Interviewer: What is the target, and where does the binder sit on it?

Designer: It is a bacterial toxin 50 domain-containing protein from Peptostreptococcus, possibly just one domain of it. The binder, a nanobody, sits against a patch of strands and neighbouring loops. All structures here are computed, and binding effects are inferred from those models rather than measured.

Interviewer: The target sequence is: MNNFNNEKRKLTQLEVRQKNRSQDQGFKIDPSKTKVRDVDVKKTKDYLIQKAINDKIEETRKYIKSDECIKKIHEGKQGKHIVGHNNYDGKSYLAEEVDPQELVDAYHGTGDYKITSPNKNWVKKEFVFGKDTMEFVVDEVIREVTPTRYFSIHYSNEGTHIVPRKGPSNGKSRGNEKS

The starting nanobody is: QVQLVESGGGSVQAGGSLRLSCAASGNTLNNYLVGWFRQAPGKEREGVAALDVKNDLTYYADSVKGRFTVSLDNAKNTVYLQMNSLKPEDTALYYCAATTSWRPSRVLEAETYNYWGQGTQVTVSA

Backbone model:
Amino acid sequence: MNNFNNEKRKLTQLEVRQKNRSQDQGFKIDPSKTKVRDVDVKKTKDYLIQKAINDKIEETRKYIKSDECIKKIHEGKQGKHIVGHNNYDGKSYLAEEVDPQELVDAYHGTGDYKITSPNKNWVKKEFVFGKDTMEFVVDEVIREVTPTRYFSIHYSNEGTHIVPRKGPSNGKSRGNEKS
Amino acid sequence: QVQLVESGGGSVQAGGSLRLSCAASGNTLNNYLVGWFRQAPGKEREGVAALDVKNDLTYYADSVKGRFTVSLDNAKNTVYLQMNSLKPEDTALYYCAATTSWRPSRVLEAETYNYWGQGTQVTVSA
């Protein structure tokens, strides 16, 4: 979850506007340019798909920032991620000094929604890097605890909760991919 | 209420392996946090690894991650520290420690622990 996705989406929006203006001018189809037209149609389709994704992302961010989105922490769900809570389930957890409500208040609407298709429902999760936060992830196989500043905000009609996350698997320290 | 006895220390060449044992008596370890600590001459005691037995959570100092593994044999009421790829810098007196009350962010801090063994020496030669 970084500015790279925002830069890519901004460029995509600009490209879609230019393509739509070109096509609105009603140019005739030349059969000798059919292969060029096929390439232009694919690029236009890809561009419109990306625009639809970007629009869905903006719609989601507006919803999260609105009063219709419940942002109050659900204590029972959050307890699954607090060592010592009756509901703790042995999974990733917050440091004892971290207030989950403060994380939601500071970071809601600032993250990545991992919307990659216009047809896919948003899974009601927001992925965030908390610059000055400390959380812990648990590897579910080897049970090793590792600190992290990545977390997700999980939204629901019953309330919201924070889930600590391992950072991008292709992040700066581990992958071949750049973040 | 729990007594801890370490064993398995010794001398080994760099790159070698040792397994330390922490045998507990007087109580089962099922509600304990068990930690491994080490102290080299002239240095402060430092946390190496810890095991939250109830929640099955393991913790490692950055200096030993990927080389050391903590585990429990429930039938023997014994915690192990498997030490692989040993370096001369791992030379120290190793202690096992346990507690029933702790803050989750402080599991590698010696002040967290109430019960201590007497230690076992590990020496890694170049």

With each chain numbered sequentially, rather than by an antibody scheme, how do they meet?

Designer: The binder's CDR2 loop, from Asn55 to Tyr59, runs alongside the target strand bearing Arg143 and Val145, and framework Tyr60 touches target Glu144. In CDR3, binder Arg103, Pro104 and Ser105 gather around the target's loop residue Glu96.

Interviewer: The first step is Leu57Tyr, in CDR2. Does it leave predicted affinity intact?

Designer: No, predicted affinity drops sharply. Leu57 nestles against target Tyr88, Val138 and Val145, whereas the tyrosine variant cannot be placed reliably. A long, rigid ring probably fits this hydrophobic patch poorly.

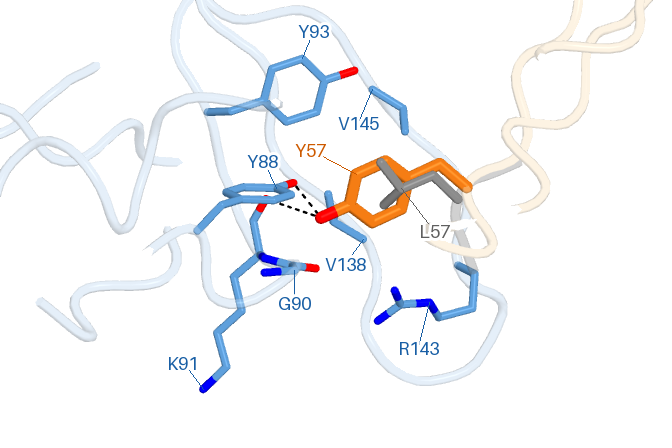
Leu57Tyr near target Tyr88, Val138 and Val145, with the old side chain gray, the new one orange and target residues blue. Only one of the repeated predictions is pictured each time, with dashes for its possible hydrogen bonds; the description keeps to bonds found in a majority of the models.

Interviewer: Characterise the effect of Tyr59Trp, also in CDR2.

Designer: Very unfavourable: modelled binding suffers badly. Tyr59 hydrogen-bonds to target Tyr93 and rests on Val145. With tryptophan there is no dependable binding arrangement, perhaps because its double ring is too broad.

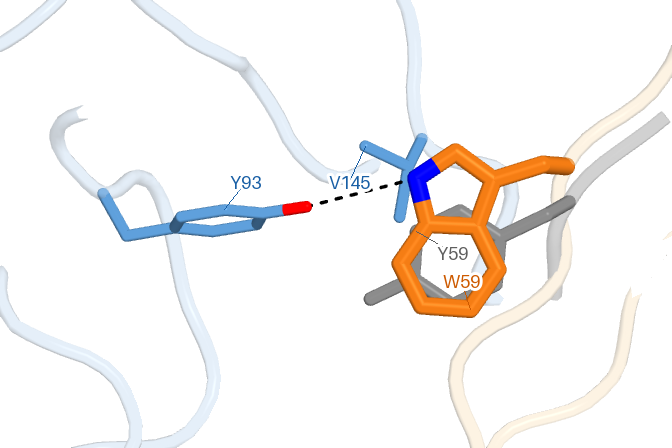
Tyr59Trp with target Tyr93 and Val145.

Interviewer: How would Tyr59Phe change engagement with the target?

Designer: Predicted engagement is about the same. Phenylalanine keeps the contact with target Val145 but lacks the hydroxyl that bonds to Tyr93, so that bond appears dispensable. The starting design remains the best design so far.

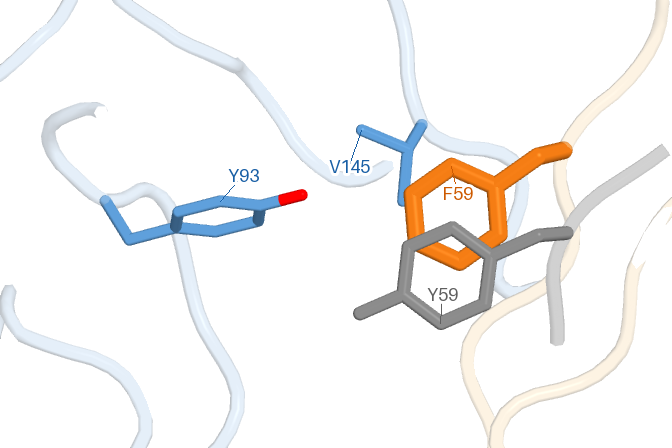
Tyr59Phe beside target Tyr93 and Val145.

Interviewer: Is Asn55Ile, in CDR2, an improvement or a regression?

Designer: A large predicted regression. Asn55 leans on target Tyr88 while its backbone hydrogen-bonds to Arg143. The isoleucine variant has no convincing placement. Asparagine tolerates turn geometries that a beta-branched residue resists, so the loop's shape may be at stake.

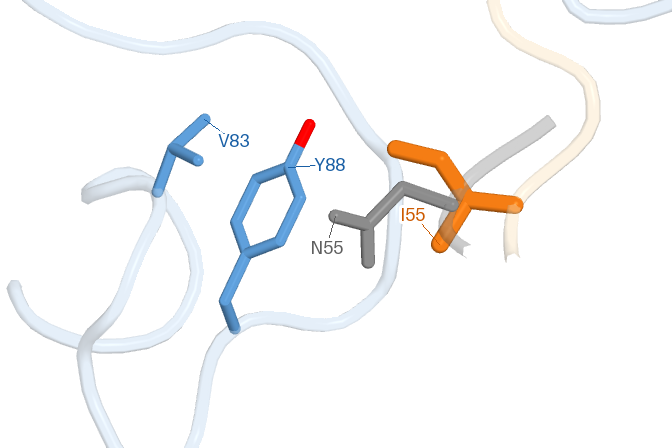
Asn55Ile laid onto the earlier design's pose, near target Val83 and Tyr88.

Interviewer: Does affinity survive Leu57His?

Designer: No, it is predicted to fall steeply. Leucine's contacts with target Tyr88, Val138 and Val145 give way to an uncertain complex. Histidine is smaller than tyrosine, but a flat, polar ring seems a poor substitute for a branched hydrocarbon.

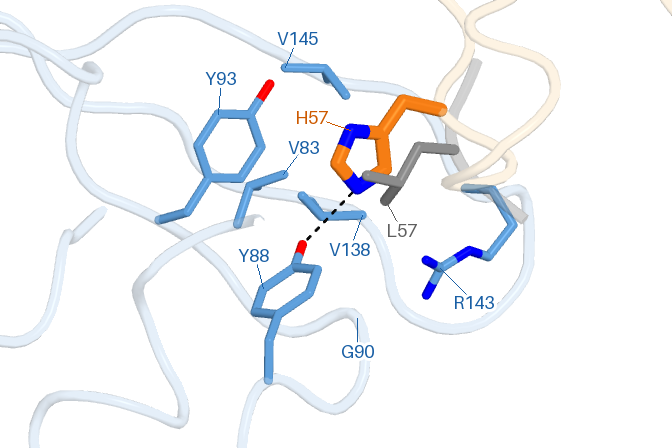
Leu57His among target Tyr88, Tyr93, Val138 and Val145.

Interviewer: What is the effect of Leu57Glu together with its CDR2 neighbour, Thr58Tyr?

Designer: Strongly unfavourable in the prediction. Thr58 pairs its backbone with target Arg143 and Val145, and also hydrogen-bonds to the backbone of Arg143 and Glu144. The double variant finds no reliable position. A charge on leucine's hydrophobic patch is a plausible cause, but the mutations cannot be separated.

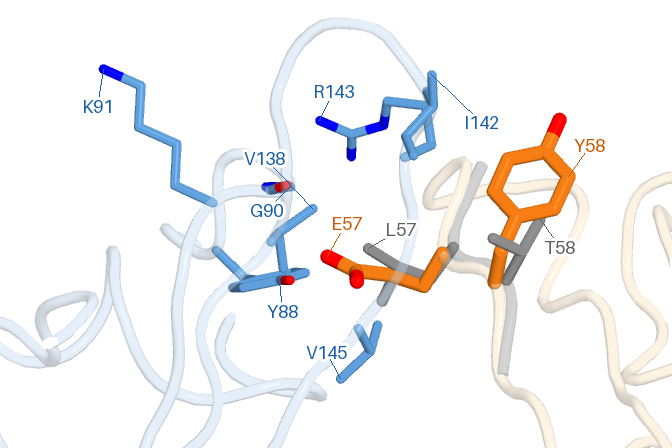
Leu57Glu and Thr58Tyr on the earlier design's pose, near target Tyr88, Val138, Arg143 and Val145.

Interviewer: How would Pro104Tyr with Ser105Lys, both in CDR3, change engagement?

Designer: They are expected to weaken it greatly. Pro104 sits against target Val83, Tyr93 and Glu96, while Ser105 touches Phe136 and hydrogen-bonds to Glu96 through backbone and side chain. Lysine might seem a natural partner for glutamate, yet this variant has no trustworthy fit. Either larger residue could be crowding the site.

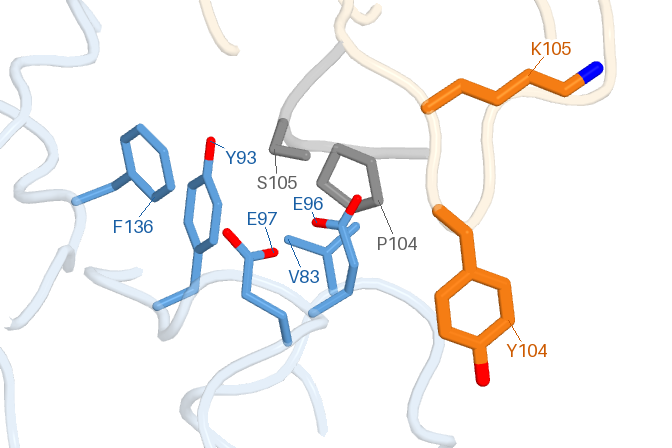
Pro104Tyr and Ser105Lys on the earlier design's pose, with target Val83, Tyr93, Glu96 and Phe136.

Interviewer: Is Tyr59Lys a gain or a loss against the best design so far?

Designer: A heavy predicted loss, with the binder's position left uncertain. Losing the bond to target Tyr93 is unlikely to explain it, since phenylalanine manages without. Lysine may cover Val145 less well than a flat ring does.

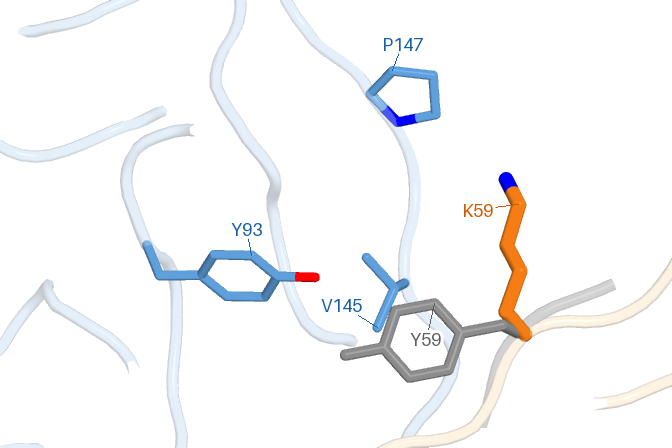
Tyr59Lys near target Tyr93, Val145 and Pro147.

Interviewer: Does Ser105Gly, in CDR3, preserve affinity?

Designer: No, predicted affinity drops, though less severely, and the modelled arrangement is unreliable. Glycine removes the side chain that bonds to target Glu96 and touches Phe136. It may also loosen the loop.

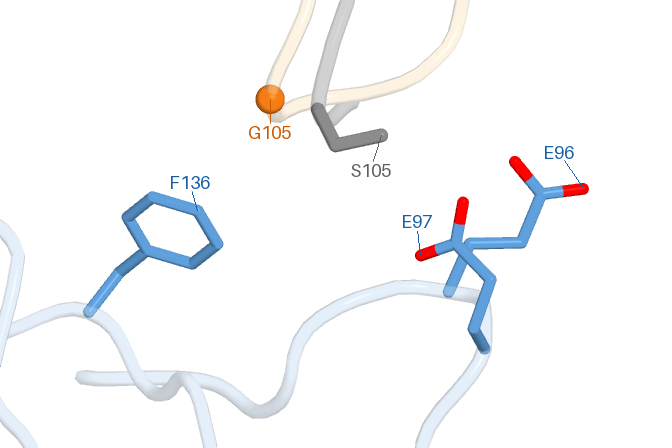
Ser105Gly with target Glu96, Glu97 and Phe136.

Interviewer: Characterise Asp56Arg in CDR2, combined with Thr100Ser in CDR3.

Designer: Favourable: predicted binding improves, and this becomes the best design so far. Asp56 lies against target Arg143 and forms a salt bridge with it, whereas Arg56 keeps only the backbone hydrogen bond. Neither threonine nor serine at binder position 100 makes steady contact. The contacts do not explain the gain, and neither mutation can take sole credit.

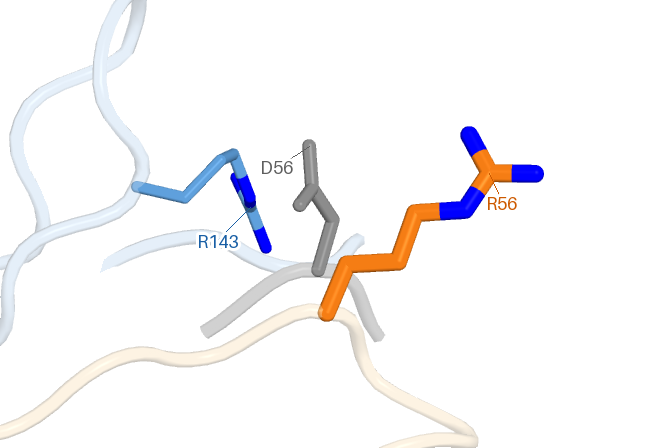
Asp56Arg beside target Arg143.

Interviewer: From that design, how would Arg56Gly with Ser101Asn, in CDR3, alter engagement?

Designer: Modelled engagement weakens, so neither is kept. Arg56's backbone bond to target Arg143 dwindles to a glancing contact with glycine, while binder position 101 has no steady partner before or after. A floppier CDR2 could be responsible, though an indirect effect of Asn101 is possible.

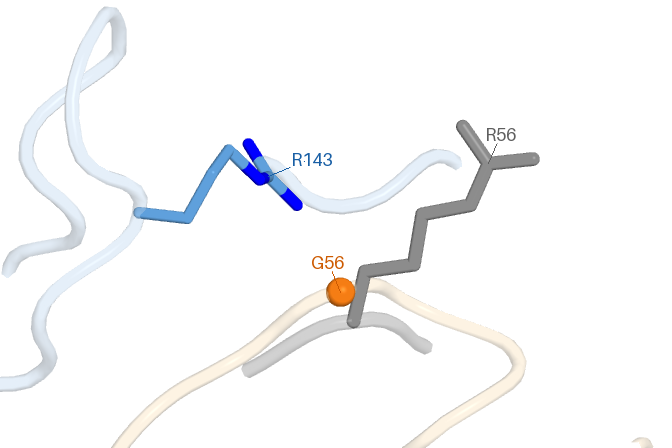
Arg56Gly next to target Arg143.

Interviewer: Is Tyr59Arg an improvement or a regression?

Designer: A predicted improvement, and it is carried forward. Arginine gives up the hydrogen bond to target Tyr93 but still lies against Val145, and binder Leu57 gains a contact with Tyr93. Arginine's flat guanidinium group may stand in for a single ring in a way lysine's tip cannot, while letting Leu57 settle differently.

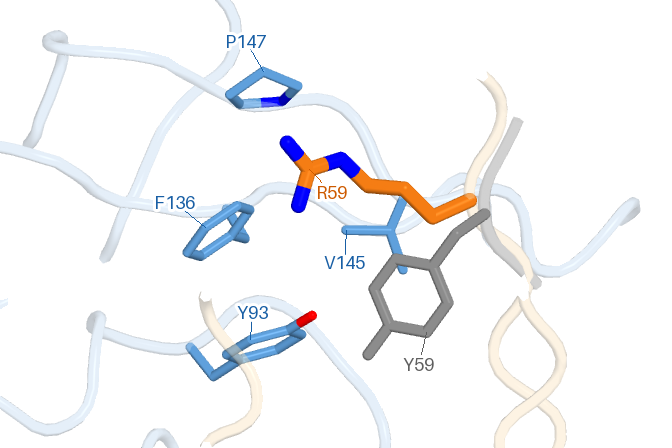
Tyr59Arg among target Tyr93, Phe136, Val145 and Pro147.

Interviewer: Does Pro104Tyr on its own leave affinity intact?

Designer: No, computed affinity drops sharply. In the best design so far, Pro104 touches target Val83 and Glu96, and with tyrosine the complex is poorly defined. So this mutation is damaging even without Ser105Lys, probably because proline is compact and holds the loop in shape.

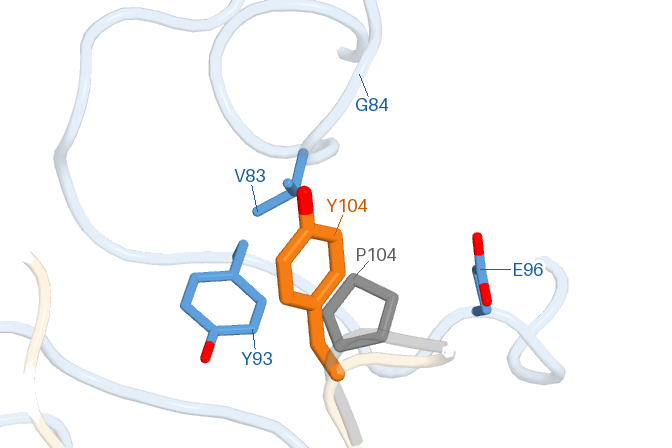
Pro104Tyr laid onto the earlier design's pose, near target Val83, Tyr93 and Glu96.

Interviewer: What effect does Leu57Arg have on binding?

Designer: A very unfavourable one, by prediction. Leu57 now sits against target Tyr93, Val138 and Val145, and the arginine variant cannot be positioned with confidence. Like the other replacements here, it brings polar atoms to a spot that seems to prefer plain hydrocarbon.

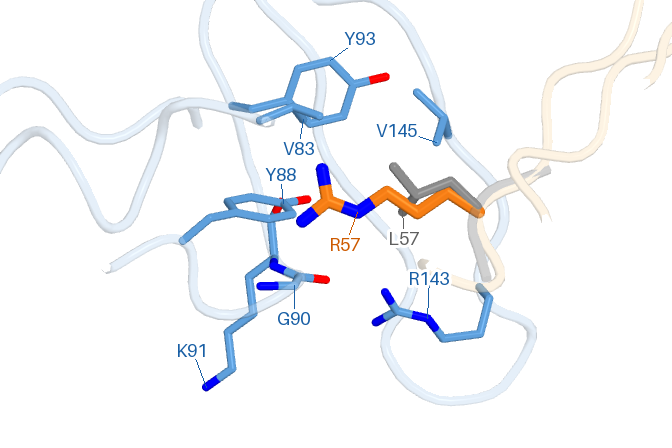
Leu57Arg on the earlier design's pose, near target Tyr88, Tyr93 and Val145.

Interviewer: How would the reversion Arg56Asp change engagement?

Designer: Predicted engagement is essentially unchanged, so Arg56 stays. Aspartate regains the salt bridge and side-chain contact with target Arg143, and the backbone bond persists. Since opposite charges perform alike, that shared bond probably matters more than charge. It also cautions against crediting arginine for the earlier gain alongside Thr100Ser.

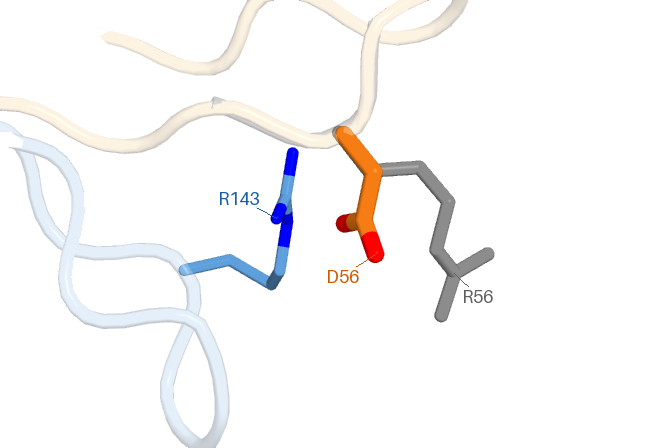
Arg56Asp with target Arg143.

Interviewer: Is Arg59Lys better or worse than the best design so far?

Designer: Far worse, in the prediction. Arg59 rests on target Val145, while lysine again leaves the binder without a credible placement. Both are positive, so charge alone is not enough, and shape is the likelier distinction.

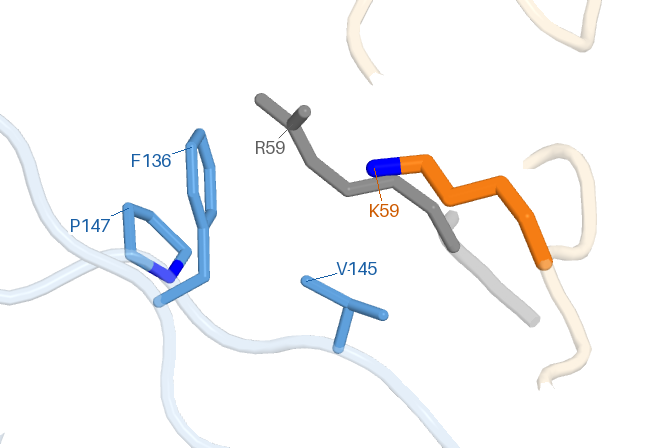
Arg59Lys near target Phe136, Val145 and Pro147.

Interviewer: Does Thr58Leu, in CDR2, leave affinity intact?

Designer: Predicted affinity actually increases, and the mutation is kept. Threonine's side-chain hydrogen bond to the backbone of target Arg143 goes, but the backbone pairing with Arg143 and Val145 remains, and leucine now lies against Arg143. Arginine has a hydrocarbon stem, and covering it plausibly repays the lost bond.

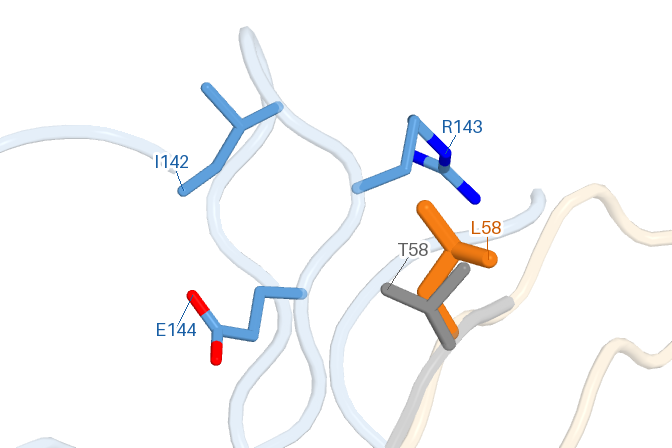
Thr58Leu beside target Ile142, Arg143 and Glu144.

Interviewer: Which design comes out best overall?

Designer: The one carrying Asp56Arg, Thr58Leu, Tyr59Arg and Thr100Ser. It is predicted to bind far better than the start, with a confidently modelled interface. Its sequence is: QVQLVESGGGSVQAGGSLRLSCAASGNTLNNYLVGWFRQAPGKEREGVAALDVKNRLLRYADSVKGRFTVSLDNAKNTVYLQMNSLKPEDTALYYCAATSSWRPSRVLEAETYNYWGQGTQVTVSA

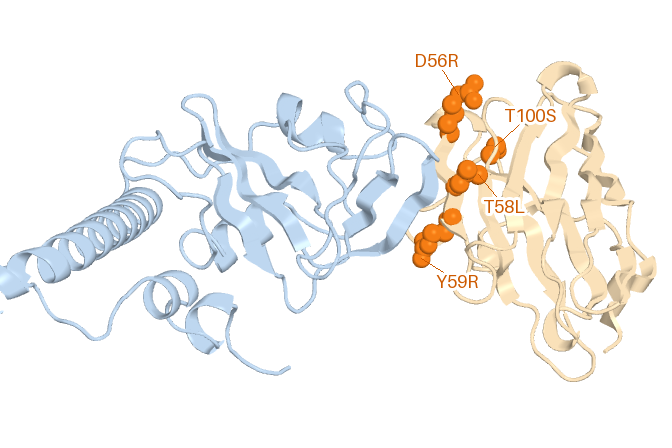
The whole final complex, with the target pale blue, the binder pale orange and side chains that differ from the start as orange spheres.

Interviewer: So what does this target want from a binder?

Designer: The predictions favour a CDR2 whose backbone pairs with the target strand at Arg143 and Val145. On the binder, they favour asparagine at 55 against target Tyr88, leucine at 57 against Tyr93, Val138 and Val145, and leucine at 58 against Arg143. Position 56 accepts aspartate or arginine, with the backbone bond intact. At 59, over target Val145, arginine does best, and tyrosine or phenylalanine is workable.

In CDR3, they favour compact Pro104 and hydrogen-bonding Ser105 around target Glu96. Binder Arg103 and Tyr60 also make contact, but their preferences are untested.

They argue against isoleucine at 55, polar rings or charges at 57, tryptophan or lysine at 59, tyrosine at 104, and glycine at 105 and possibly 56. Across this site, backbone pairing and side-chain shape seem to count for more than matching charges.